A glycosyltransferase family 9 protein from Gammaproteobacteria presents a binder with a mixed chemical problem. Greasy side chains lie close to charged ones, and much of the site is loop, with backbone groups available for hydrogen bonding. A partner has to cover the oily parts without stranding the polar ones away from water.

The target sequence, possibly one domain of the protein, is: MPYFWNDDGVYISKKAQKYLNEFHPNEVNRVTVIRQAALGDMIVTRPFMIEVRKFFPNAHITLSTTSDSLLGAPVDLADSVHIVPGKDRRKESLVSRFKEMASLPPQDIIFDLVCTNRSSYVTLLTKAKLKVSYPHRDHQARLLYDVTLKRSSFSCEAEIMLQMLMFFGHRPSLPLEFGLPDNRQIRDTESPYVVFFTGSAAPSKCYPMEQYKEVIRRLATRYPHLKFVLLEGVKSEESHDSWKGVFESHSNVTYQQRMPIDDVVEFLAKATLVISNDTGIRNAAIATHTPTLGLFIGTVPFRYLPSYESHYIVYNPDKSIASIEQVEAEAIRAIDETLQLREE

The starting design is a 91-residue minibinder: MRVFFVLILIKEEVPDYEELKELLKKIRDALKDPDDDGRIAVFGGIDEDDIFIKIFLFDLSKEEVKEKIKIIKEIMEKEGYNYTLKVITFD

Every structure and outcome here comes from a model's prediction, and none has been measured in an experiment. Each mutant is built on the running best and compared with it.

What does G45P do? Binder G45, in the second strand, only grazes target S153 and F154.

Result: a predicted loss. The model cannot place the mutant with confidence. The flanking binder residues, G44 and I46, hydrogen bond to this target loop through their backbones, and proline's ring may distort the strand that holds them in position.

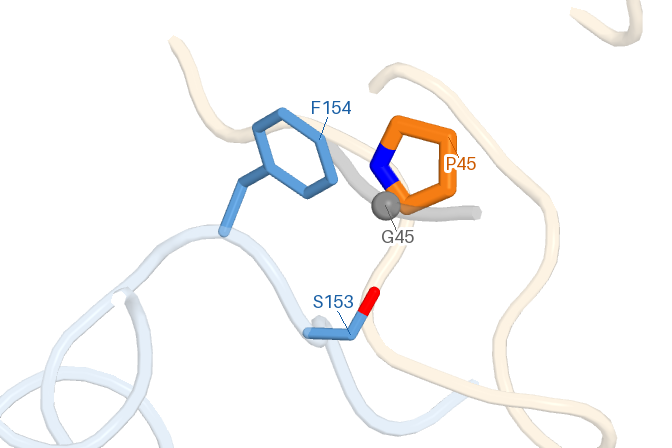
G45P laid onto the earlier pose near target S153 and F154, with the old side chain gray, the new one orange and the target blue. Each close-up shows one of several predicted models, with close polar atoms joined by dashes; a bond that most other predictions lack is treated as absent in the text.

How about G45K, which puts a long, charged side chain on the same lightly touching glycine?

Result: a large predicted loss, again without a reliable pose. Since both a rigid and a flexible replacement fare poorly, the position probably depends on glycine's small size or backbone freedom.

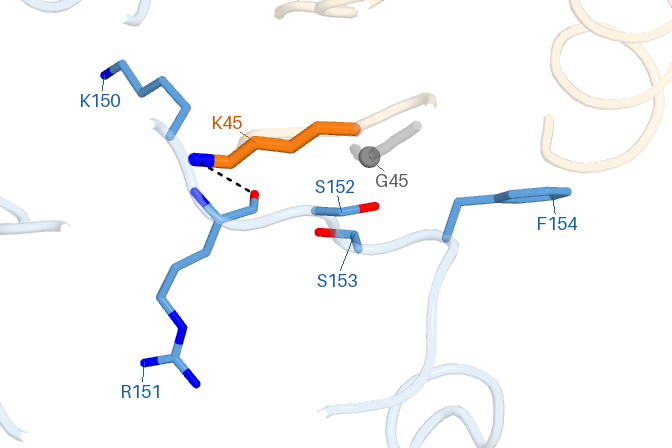
G45K beside the target stretch from K150 to F154.

What happens with K86Y? Binder K86, in the fourth strand, lies against target D8 and forms a salt bridge with it.

Result: the mutant ranks worse. Y86 finds no lasting contact, binder L9 leaves target D8, and binder K54 loses its hydrogen bond to target S152. A neutral ring is probably a poor substitute for a positive charge beside this aspartate.

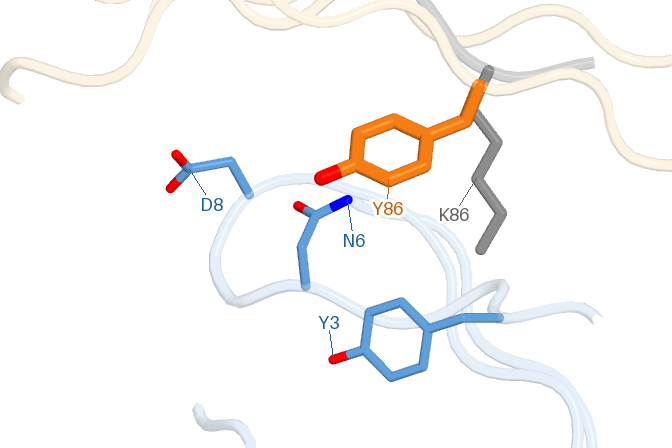
K86Y with target Y3, N6 and D8.

Where does D59L lead? Binder D59 sits in a loop, just brushing target R171.

Result: the predicted effect is strongly negative, and no dependable pose emerges. So faint a contact hardly explains this. The aspartate may support the binder's own loop, or offer a useful negative charge near the arginine.

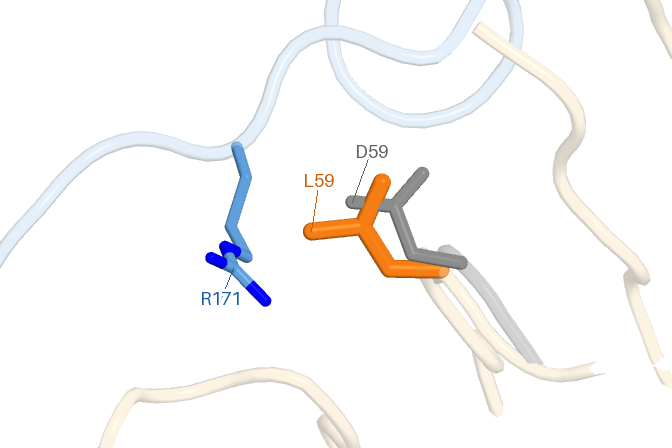
D59L laid onto the earlier pose beside target R171.

What is the effect of F90K? Binder F90, near the chain's end, rests on a hydrophobic patch of target I12, L20 and F167.

Result: the mutant is less likely to bind, by the model. K90 hydrogen bonds to the backbone of target F168 but gives up the patch. Other contacts shuffle, with binder F5 leaving target F167 and binder D50 losing its salt bridge to target K150. The new hydrogen bond apparently cannot repay the lost nonpolar packing.

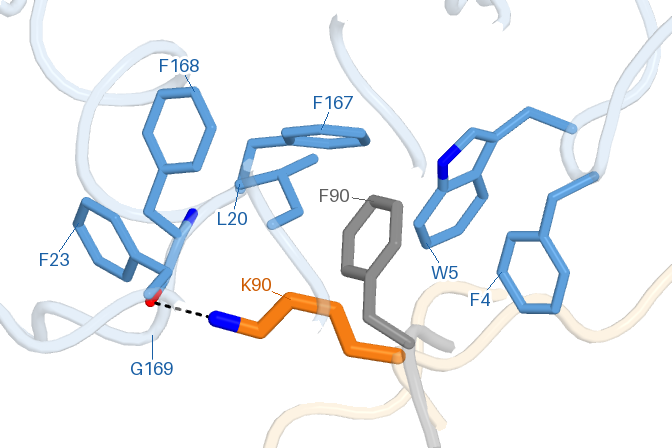
F90K among target residues including L20, F167 and F168.

How does R39E+F43Y fare? Binder R39, in a loop, makes glancing contact with target R171, while binder F43, in the second strand, sits against target S155, Q163 and M166.

Result: the pair underperforms in silico, and its placement is uncertain. Glutamate might be expected to suit a nearby arginine, and tyrosine's hydroxyl might crowd a snug site, but neither change is tested alone, so the cause stays open.

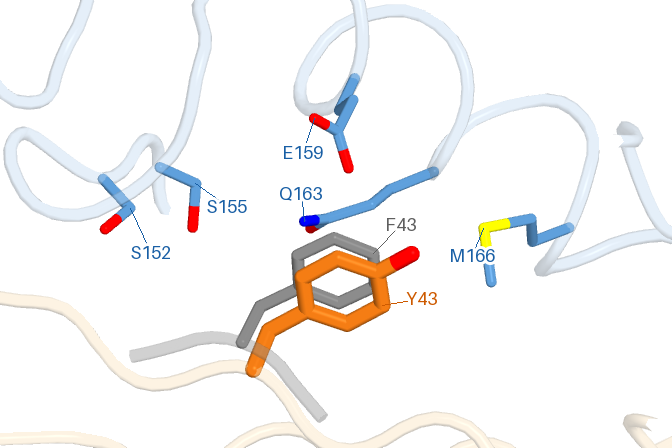
The F43Y change with target residues including S155, Q163 and M166.

What comes of K54N? From the third strand, binder K54 hydrogen bonds to target S152, Q163 and the backbone of K150.

Result: a large predicted gain, and K54N joins the running best. N54 keeps the bonds to Q163 and the K150 backbone, letting S152 go. Binder F43 now also reaches target E159, and binder G44 adds a backbone hydrogen bond with target S153. A short, neutral amide plausibly meets the polar needs here without bringing a positive charge close to target K150 and R151. The added contacts are not the whole explanation, since they also appear with F90K.

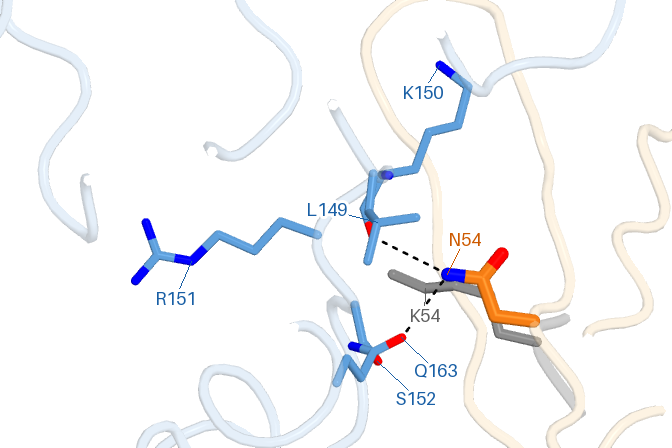
K54N with target L149, K150, R151, S152 and Q163.

What about L20F? The binder's L20, in its first helix, leans on target F154.

Result: this mutant outperforms the running best in silico, so L20F is carried forward. Binder F20 has the same partner, and its broad aromatic ring probably covers target F154 more fully than leucine does.

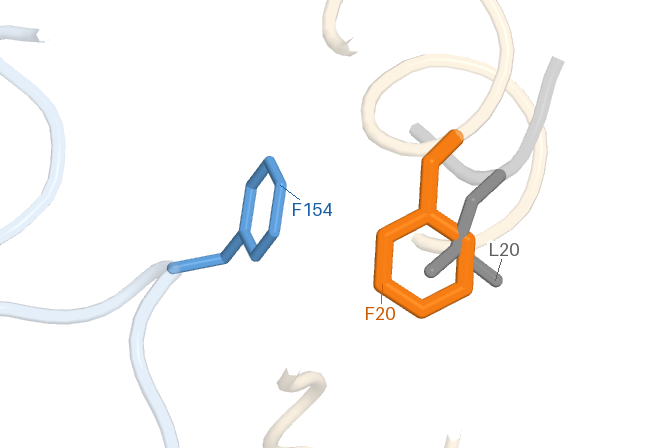
Binder change L20F next to target F154.

What follows from G44K? Binder G44 pairs backbone to backbone with target S153 and F154.

Result: the mutant is much less likely to bind, by the model, which settles on no convincing pose. Such close backbone pairing probably leaves little room for a side chain.

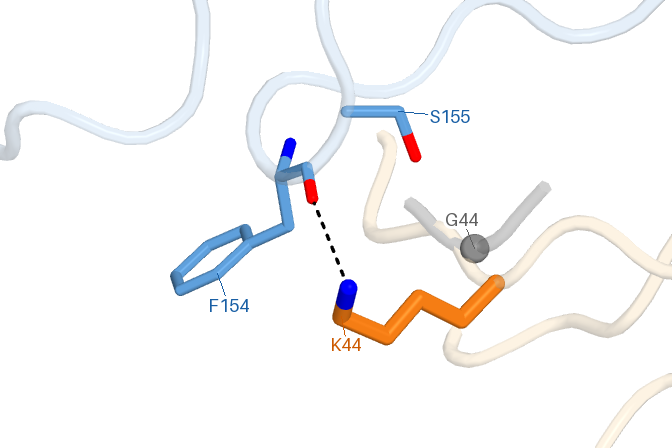
G44K near target F154 and S155.

What does F58R+I88F bring? Binder F58, in the third strand, lies across target M166, G169, H170 and R171. Binder I88, in the fourth, touches target V10 and I12.

Result: the pair ranks far worse. The binder shifts, leaving R58 skimming target L143 and F88 against target L125, while contacts with target G9, G169 and F302 disappear. Charge near R171, extra bulk near V10, or both could be responsible.

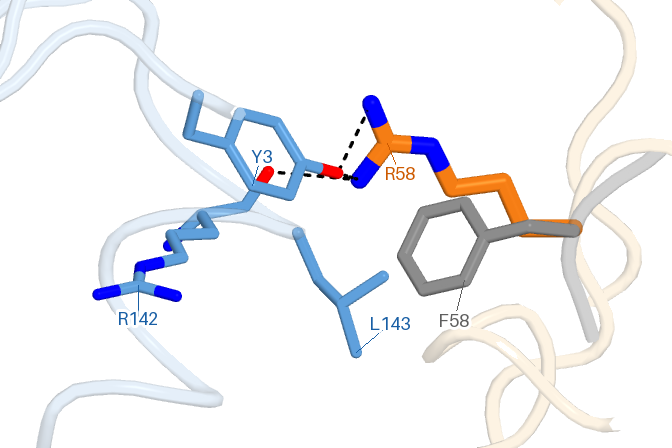
F58R, with the old binder laid onto the new pose, near target Y3, R142 and L143.

How does F90L compare? Binder F90 still occupies the patch of target I12, L20 and F167.

Result: the predicted effect is neutral, and F90 stays. L90 contacts target L20, F167 and F168, though both it and binder I88 are now off target I12. Set beside F90K, this suggests the position needs a hydrophobic side chain, aromatic or not.

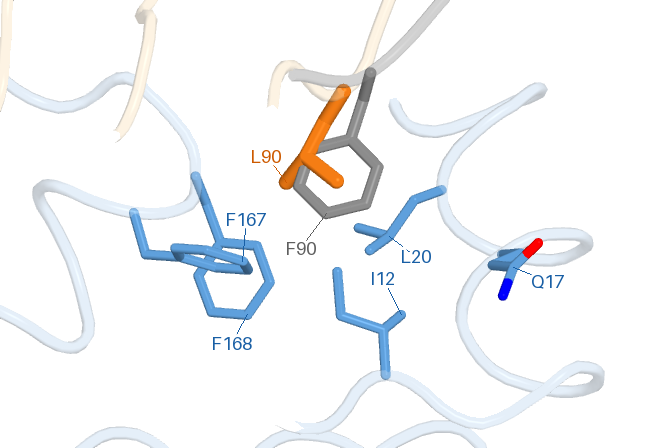
F90L with target residues including I12, L20, F167 and F168.

What happens with M1D? In the running best, the binder's first residue rests against target R171.

Result: it ranks about level and is not kept. D1 scarcely meets target G169, while binder D59 gains a salt bridge to target R171. The two effects may cancel, or this chain end may simply matter little.

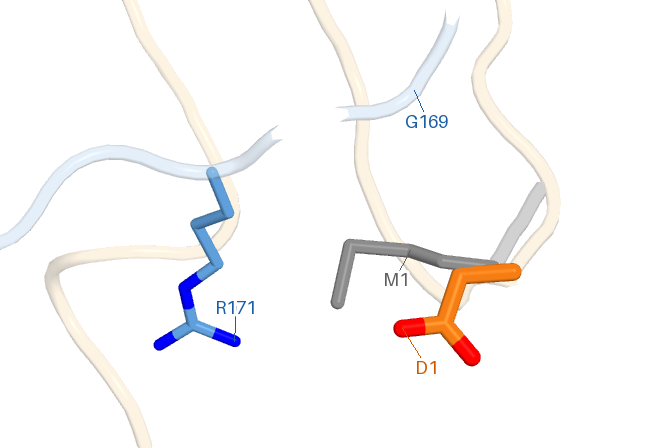
M1D near target G169 and R171.

What is the outcome of L7H? Binder L7, in the first strand, sits on target G9 and V10.

Result: the predicted effect is negative. H7 touches target D8 and V10 and hydrogen bonds to the D8 backbone. However, binder I88 leaves target V10, and binder N54 loses its bond to the target K150 backbone. The polar ring may unsettle packing that leucine supports.

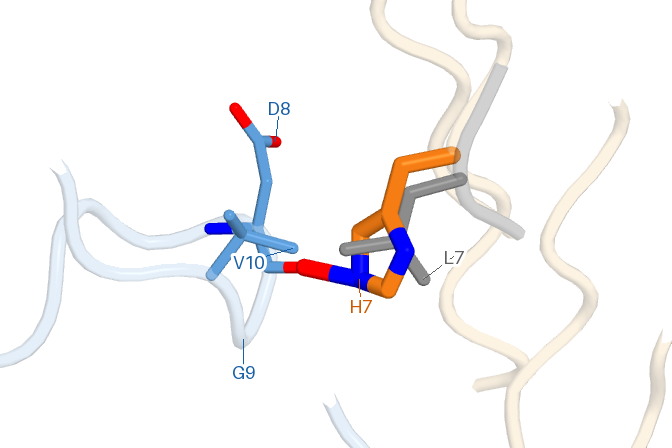
L7H against target D8, G9 and V10.

Where does D47A leave the design? Binder D47, in a loop, hydrogen bonds to target H136 and forms a salt bridge with target K150.

Result: a predicted loss. A47 holds no persistent contact, and binder F5, L7 and N54 lose contacts with target L149, V10 and the K150 backbone, respectively. Alanine has no polar group to offer, so the loop may lose an anchor.

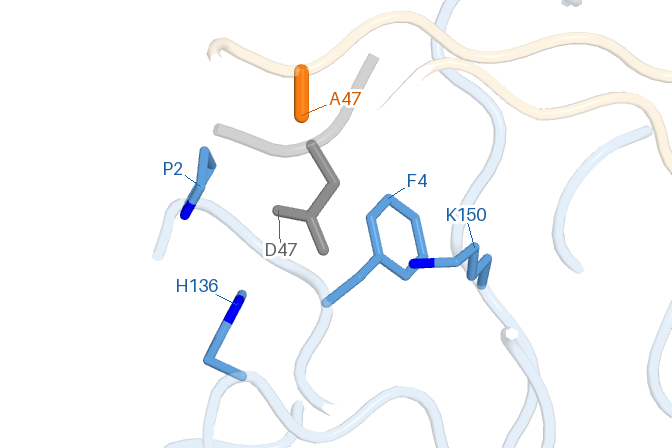
D47A with target P2, F4, H136 and K150.

What does K21I+D49Y do? Binder K21, in the first helix, touches target F302, and binder D49, in a loop, has no regular partner on the target.

Result: the pair ranks better, and both changes enter the running best. I21 contacts target F154 as well as F302, and Y49 lies against target P2, although binder R39 now sits near the like charge of target R171. Added nonpolar contact is a plausible reason, but the credit cannot be divided between the changes.

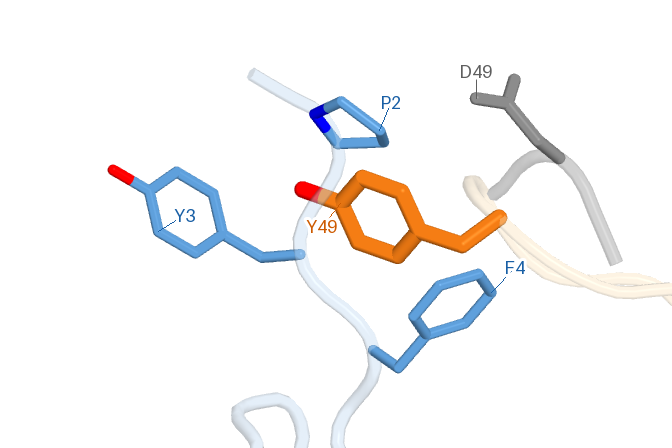
The D49Y change beside target P2, Y3 and F4.

And what of D47R? In the running best, binder D47 forms a salt bridge with target K150.

Result: no clear predicted gain or loss, so D47 remains. R47 hydrogen bonds to target H136 instead, and binder L7 slips off target V10. With alanine unfavorable and arginine tolerated, some polar contact here seems to matter more than the sign of the charge.

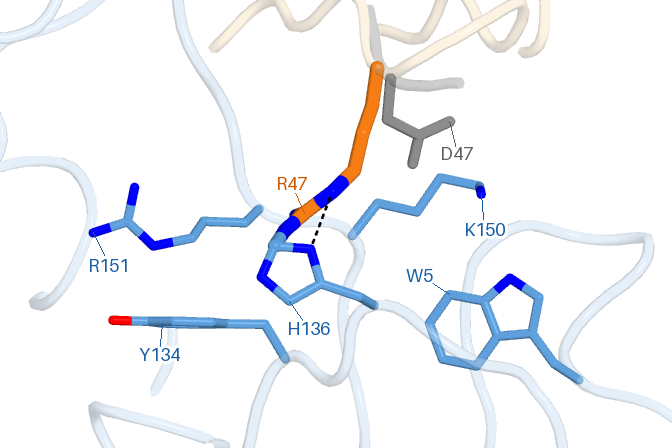
D47R among target residues including H136, K150 and R151.

The overall best carries L20F+K21I+D49Y+K54N. It ranks far better than the start and has a confidently predicted interface: MRVFFVLILIKEEVPDYEEFIELLKKIRDALKDPDDDGRIAVFGGIDEYDIFINIFLFDLSKEEVKEKIKIIKEIMEKEGYNYTLKVITFD

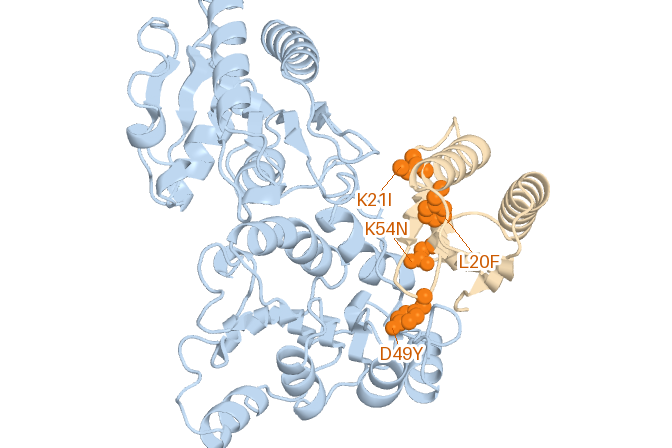
The whole final complex, target pale blue and binder pale orange, with side chains that differ from the start shown as orange spheres.

The predictions favor a binder that lays its second strand closely along target S153 and F154, with glycines at binder positions 44 and 45. They favor hydrophobic cover for target F154 from the binder's helix, notably F20, with I21 supported only alongside Y49. At binder position 54, asparagine is strongly preferred to lysine for meeting target Q163 and the K150 backbone.

Across the sheet and its end, the modelled interface rests on nonpolar binder side chains: L7 and I88 by target V10, F43, F56 and F58 by target M166, and phenylalanine or leucine at 90 by target L20 and F167. Around these, the predictions favor keeping binder K86 opposite target D8, aspartate at binder 59, and a polar side chain able to reach the target from binder 47. They argue against bulk at the two glycines, polar replacements in the greasy patches, and trading away established packing for a new hydrogen bond.